The starting design was a nanobody modelled against a DUF4304 domain-containing protein from the Parcubacteria group. Its CDR loops lay across the target's helices, while its framework met the target's N-terminal tail.

The target sequence: MAITKQFKDQLIKILFGHSTVPRGLFELNEYFRKKGFINFEEKKEDGLFIAVSTNFQYGSIVAHGKNQEELDKNIKDAILTSFEIPSSYVKEANIIKQGTRQNAYALA

The starting nanobody: QVQLQESGGGLVQAGGSLRLSCAASGSTSGLNLAGWYRQAPGKEREFVAAIAFGIITDYADSVKGRFTISRDNAKNTVYLQMNSLKPEDTAVYYCAVGPVRDYDFDYWGQGTQVTVSS

Computed backbone of the complex, before any changes:
Amino acid sequence: MAITKQFKDQLIKILFGHSTVPRGLFELNEYFRKKGFINFEEKKEDGLFIAVSTNFQYGSIVAHGKNQEELDKNIKDAILTSFEIPSSYVKEANIIKQGTRQNAYALA
Amino acid sequence: QVQLQESGGGLVQAGGSLRLSCAASGSTSGLNLAGWYRQAPGKEREFVAAIAFGIITDYADSVKGRFTISRDNAKNTVYLQMNSLKPEDTAVYYCAVGPVRDYDFDYWGQGTQVTVSS
């Protein structure tokens, strides 16, 4: 059973209008559906962990942190920023680290 | 495969409140469209509320201002807060989810009964 015509028309207007957050979340989901994950290569320099994406279609995503926990948070935030999504929407995006690959990130 | 389990239904006096929950399990990735529908005896199933990406909402006119849909993506759970309940709200309530890009629901729950007494 499809959504109502009213809601579909509302979603189309929002997703293709000037509302950056709904568009960002839509594009994030479509990116990961098509590409699977974003891989990062890690390096440690001057006491910081630095991660740089290796397979992001739209350029490079860069994050750093003092430890792995902070780095993970900052990678997720950098991914959100690449799709114009503020950090306050991290729960709606639901990005997770896949523990079996070298710093691969996907949607839950 | 995705399974949806509604809970929180029951009997309540008019003017009361209930909160329905819909827990999703299985392969839930990308199912960012969720909604609630209801069916009273002898009537067709009707739209109640929908939410996309946990942020974009719509409501049937008959429930607007009284019901609030929300979603906790971390728990894969959709909620319907129902306030100021009326006897006309009596129905079986169904939860549904699907991908936003299709504007459609792929998976449906078995339903939970809500009965509002005068």

Every structure and outcome here was computed rather than measured, with each effect judged by how a predicted interface was rated. Numbering runs sequentially along each chain and follows no antibody scheme.

At the outset, the binder's CDR2 covered hydrophobic target residues including F7, L11, L25 and F26. CDR3 stretched from the target's A2 and I3 to its E30 and R33, and framework residues Y37, R45 and W108 gathered around the target's M1. Each round made one mutation in the baseline, meaning the best design so far.

Round one was N32->D in CDR1, and it ranked worse. The asparagine had formed a hydrogen bond with the target's N29, whereas the aspartate variant could not be placed reliably. Aspartate adds a charge and cannot donate a side-chain hydrogen bond, either of which may have mattered.

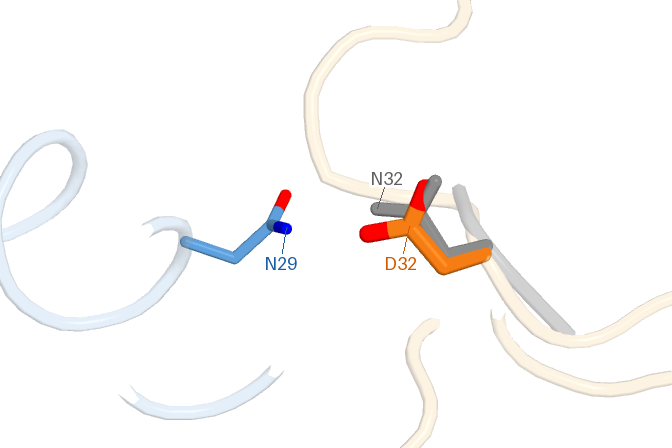
N32->D is shown beside target N29, with the variant laid onto the earlier pose, the old side chain gray, the new one orange and the target blue. Here and below, any dashes link polar atoms that lie close in one sampled model; some don't hold up in repeat predictions, and the text doesn't count them.

Next came P99->Y in CDR3, which ranked far better and became the baseline. Proline had made no consistent contact, but tyrosine rested against R33 on a target helix. An aromatic ring offers a broad surface for arginine's flat, charged end, which probably helped, although removing proline may also have relaxed the loop.

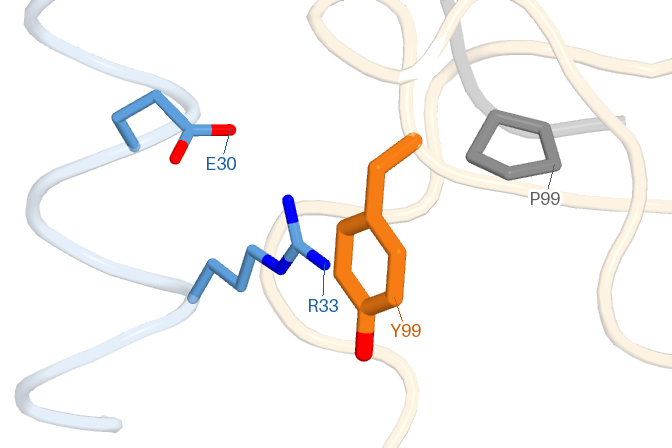
P99->Y is shown with target E30 and R33.

In the same loop, R101->A gave a better predicted binder and was carried forward too. Arginine had touched the target's F26 and E30. Alanine kept only E30, and the binder's I56 picked up target V21. In the starting design this arginine had sat near the target's R33, so shedding a long, positive side chain plausibly suited the site.

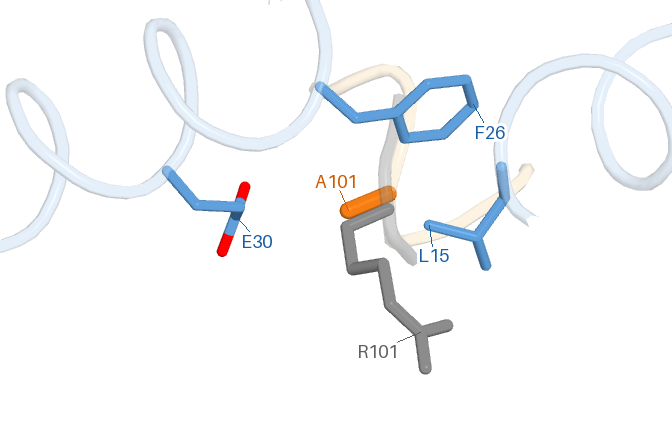
R101->A is shown with target L15, F26 and E30.

Round four, Y103->F in CDR3, was computed to be strongly unfavorable. Tyrosine had made a backbone hydrogen bond with the target's I3 and nestled among I3, K8, L11, I12 and F26. Phenylalanine kept all but F26, which the binder's A101 took up. Farther away, the binder's Y37, I55 and I56 each lost a contact, suggesting that the hydroxyl helped seat the whole nanobody.

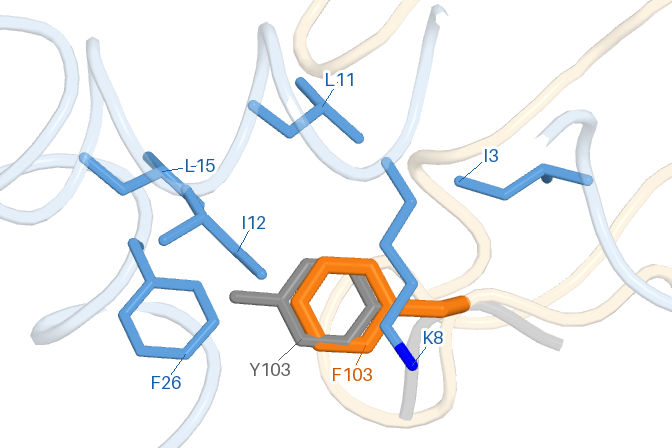
Y103->F appears among target I3, K8, L11, I12, L15 and F26.

With A50->I in CDR2, the modelled interaction got much weaker. Alanine had sat against the target's F7, while isoleucine met L11 and I14 in a shifted pose. New contacts formed, but the binder's L33 and Y37 let go of the target's tail. The branched side chain was probably too large for the original fit.

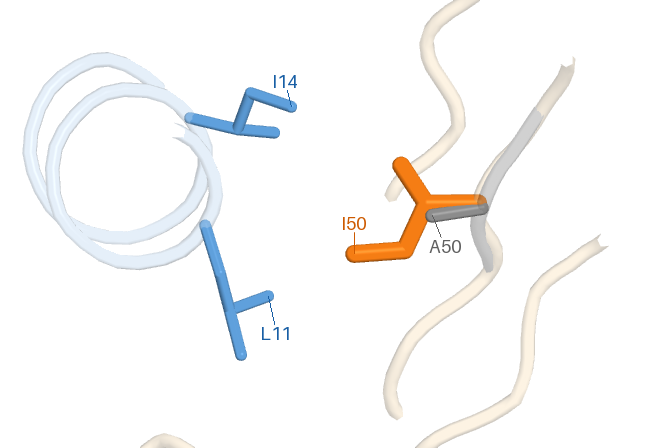
A50->I is shown near target L11 and I14, with the old binder laid onto the new pose.

Back in CDR3, A101->I ranked worse. Isoleucine kept the contact with target E30 and added L15 and F26, and the binder's N32 settled against target N29. Those gains do not explain the decline, but they show that touching more of the target need not improve a prediction.

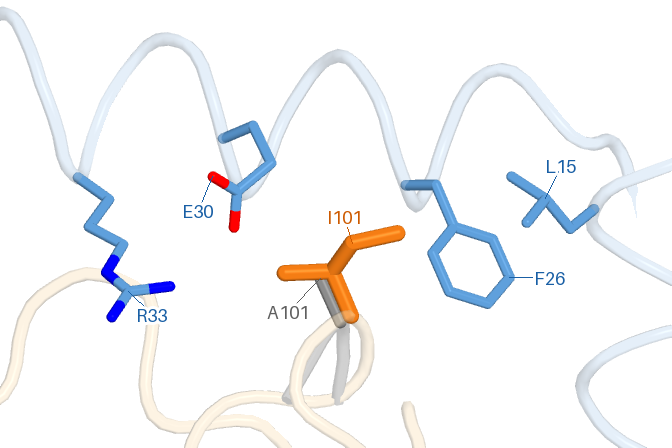
A101->I is shown with target L15, F26, E30 and R33.

Round seven, T57->I in CDR2, left the ranking essentially unchanged and was not kept. Both side chains only grazed the target's F7 and Q10, so the extra hydrophobic surface presumably had little to cover. A backbone hydrogen bond appeared between binder G30 and target A108, without evident benefit.

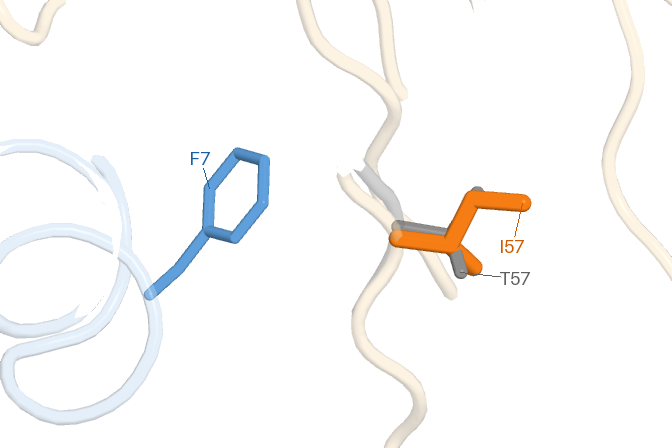
T57->I appears beside target F7.

The CDR3 mutation Y103->S made a poorer predicted binder. Serine lost tyrosine's packing and its backbone bond to target I3, merely brushing A2, I3 and K8. The binder's A52 and I56 also came away from target L11, as though the ring had supported the neighboring contacts.

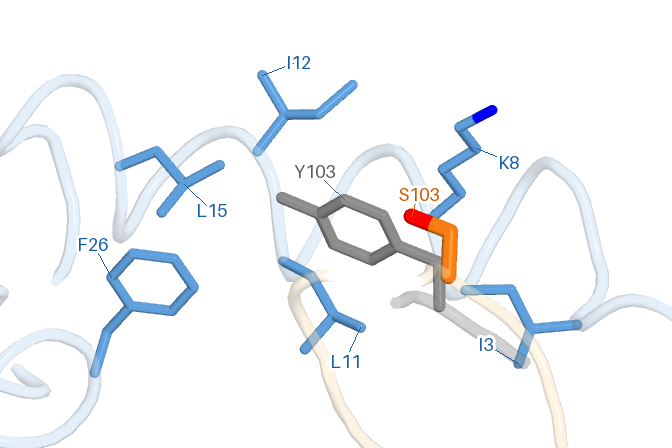
Y103->S is shown with target I3, K8, L11, I12, L15 and F26.

One position along, D104->L was computed to be about neutral, and the baseline stood. Aspartate had lain against the target's A2 and hydrogen-bonded to its backbone. Leucine only skimmed the tail, and the binder's Y103 lost target I12. Apparently these contacts were dispensable.

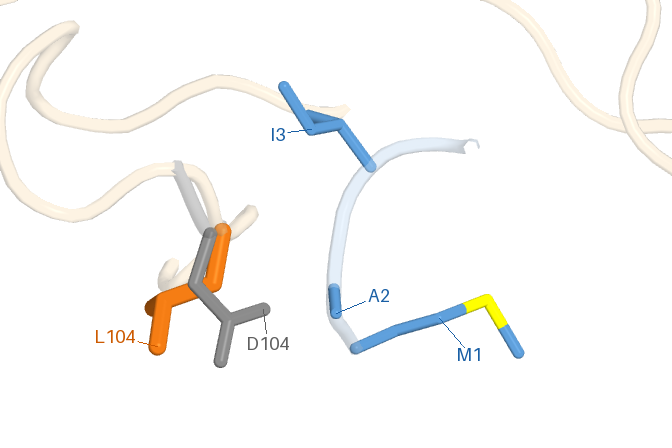
D104->L appears alongside target M1, A2 and I3.

Round ten, I51->V in CDR2, ranked about level with the baseline and was set aside. Either residue made only glancing contact with the target's F7, so trimming one carbon probably changed little at the interface. The bond between binder G30 and target A108 appeared here as well.

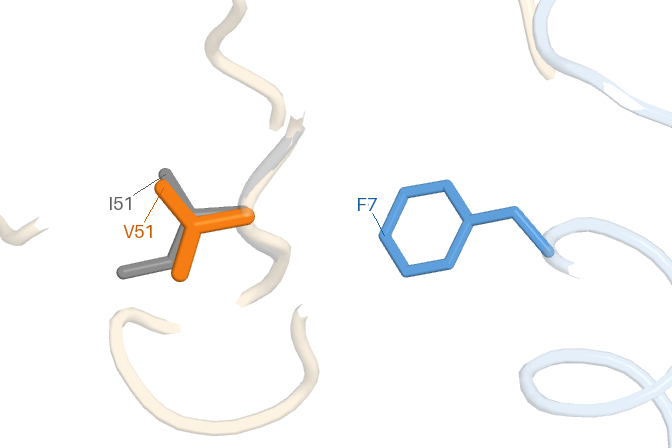
I51->V is shown near target F7.

With Y103->L in CDR3, the design ranked far worse. Leucine still reached the target's K8 and L11, but gave up I12, F26 and both the packing and the backbone bond at I3. The binder's L33 and D104 lost contacts with the tail too. Hydrophobic character alone seemed unable to replace tyrosine.

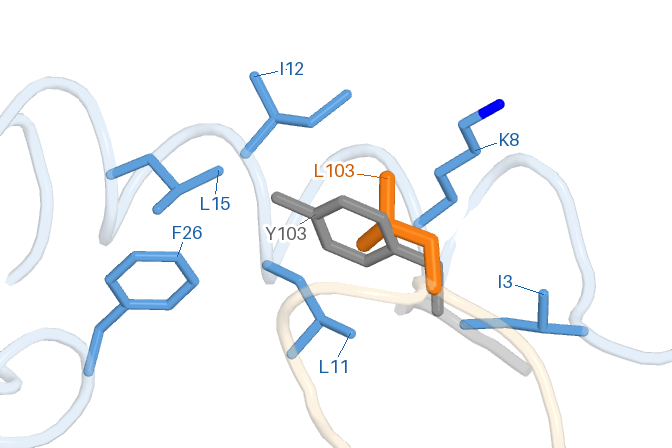
Y103->L is drawn among target I3, K8, L11, I12, L15 and F26.

Then came A52->W in CDR2, computed to be highly unfavorable. Alanine had fitted against the target's L11, and with tryptophan no dependable arrangement emerged. As at position 50, the likely reason was too little room against the helix.

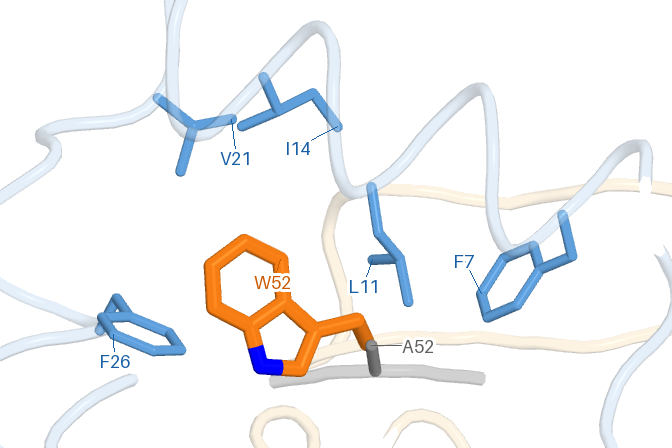
A52->W is shown with target F7, L11, I14, V21 and F26.

Also in CDR2, I55->H produced a much poorer predicted binder. Isoleucine had bridged the target's V21, Y89 and E92, while the histidine variant's placement was uncertain. A polar ring may have been a poor substitute for a branched hydrocarbon between those side chains.

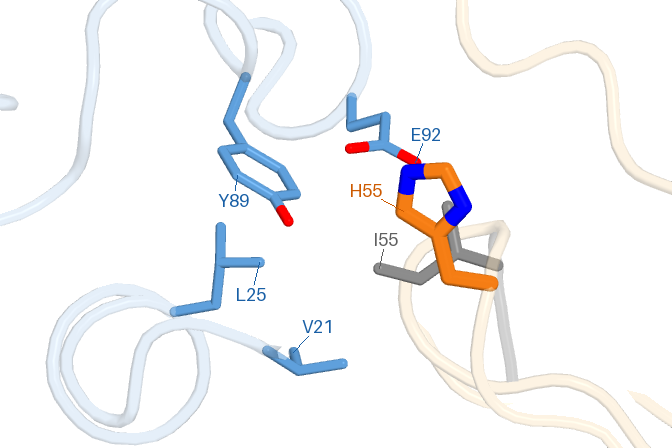
I55->H is shown with target V21, L25, Y89 and E92.

In round fourteen, Y103->Q in CDR3 weakened the modelled interaction. Glutamine lacked the backbone bond and only lightly touched the target's I3, K8, I12 and L15. As with serine, the binder's A52 and I56 lost target L11. The contacts do not explain why these polar replacements cost less than phenylalanine or leucine.

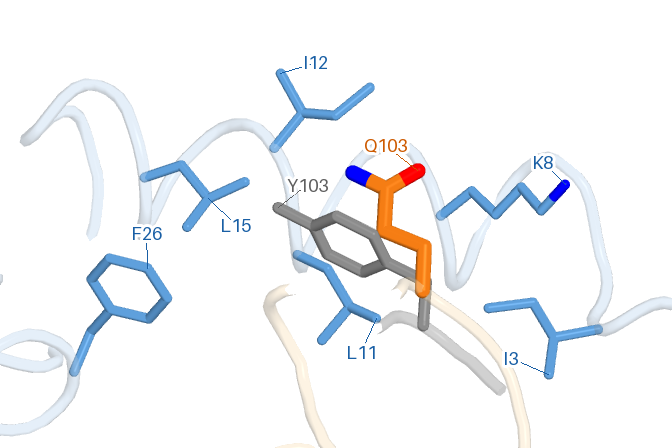
Y103->Q appears with target I3, K8, L11, I12, L15 and F26.

Nearby, A101->V made no appreciable difference to the ranking, so alanine stayed. Valine reached the target's F26, N29 and R33 as well as E30, but binder Y37 lost its bond to target A2, and binder V100 left target L11. Gains and losses may have cancelled, at a position that seemed to tolerate valine better than longer side chains.

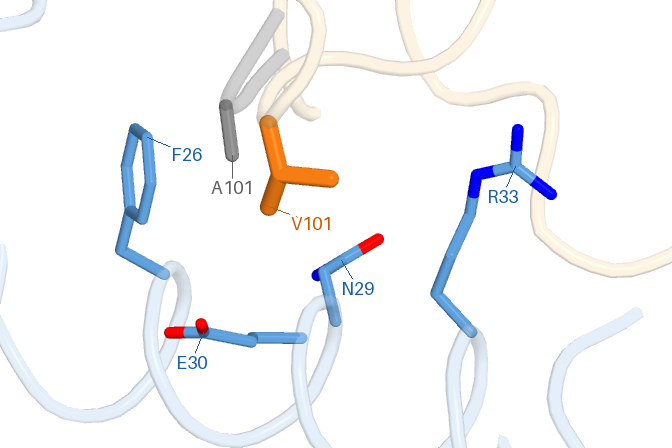
A101->V is shown with target F26, N29, E30 and R33.

Round sixteen, F53->G in CDR2, ranked far worse. The phenyl ring had covered the target's L25 and F26, and without it the complex could not be modelled with confidence. Glycine removes that hydrophobic cover and makes a loop more flexible, and both may have contributed.

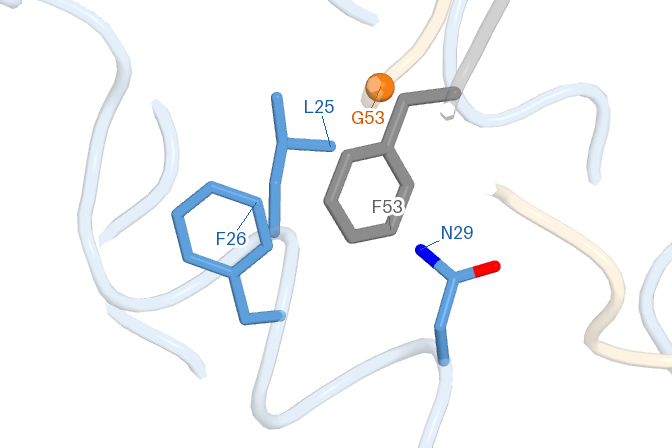
F53->G appears beside target L25, F26 and N29.

In CDR3, Y99->W was computed to be favorable and became the baseline. Tryptophan lay against the target's R33 as tyrosine had, perhaps giving it a broader aromatic face. Elsewhere, binder G30 bonded to the backbone of target A108 and binder D58 met target Q6, while the binder's V100 and Y103 lost target L11 and I12, respectively. The G30 bond had also appeared in neutral and losing rounds, so it was unlikely to explain the gain alone.

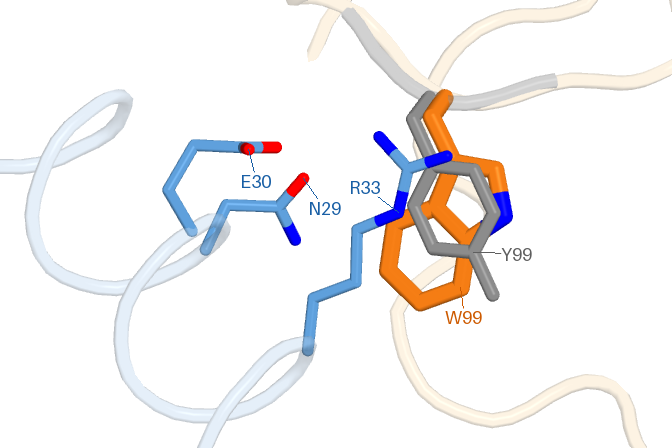
Y99->W is shown with target N29, E30 and R33.

The best design overall therefore carried P99->W + R101->A. It ranked far better than the start, and its interface was predicted with confidence.

Its sequence: QVQLQESGGGLVQAGGSLRLSCAASGSTSGLNLAGWYRQAPGKEREFVAAIAFGIITDYADSVKGRFTISRDNAKNTVYLQMNSLKPEDTAVYYCAVGWVADYDFDYWGQGTQVTVSS

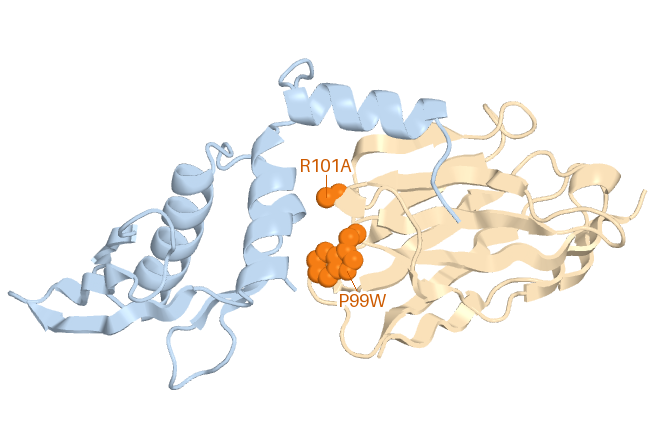
The whole final complex is shown with the target pale blue, the binder pale orange and the side chains from P99->W + R101->A as orange spheres.

So what did this target want from a binder? Beside its E30 and R33, the predictions favored a large aromatic residue at binder position 99, with tryptophan the best tried, and a small one at 101, where alanine or valine suited and arginine or isoleucine did less well. In that setting, the binder's D102 formed a salt bridge with target R33. Where the target's tail met its first helix, they favored tyrosine at binder position 103 over every substitute tried, even phenylalanine.

In CDR2, the predictions favored small alanines at 50 and 52 against the target's F7 and L11, phenylalanine at 53 over its L25 and F26, and isoleucine at 55 by its V21 and Y89. Binder positions 51, 57 and 104 tolerated the mutations tried, and the framework contacts around the target's M1 went untested. The changes to avoid, by these predictions, were aspartate at 32, bulk at 50 or 52, stripping the ring from 53, histidine at 55 and giving up the tyrosine at 103.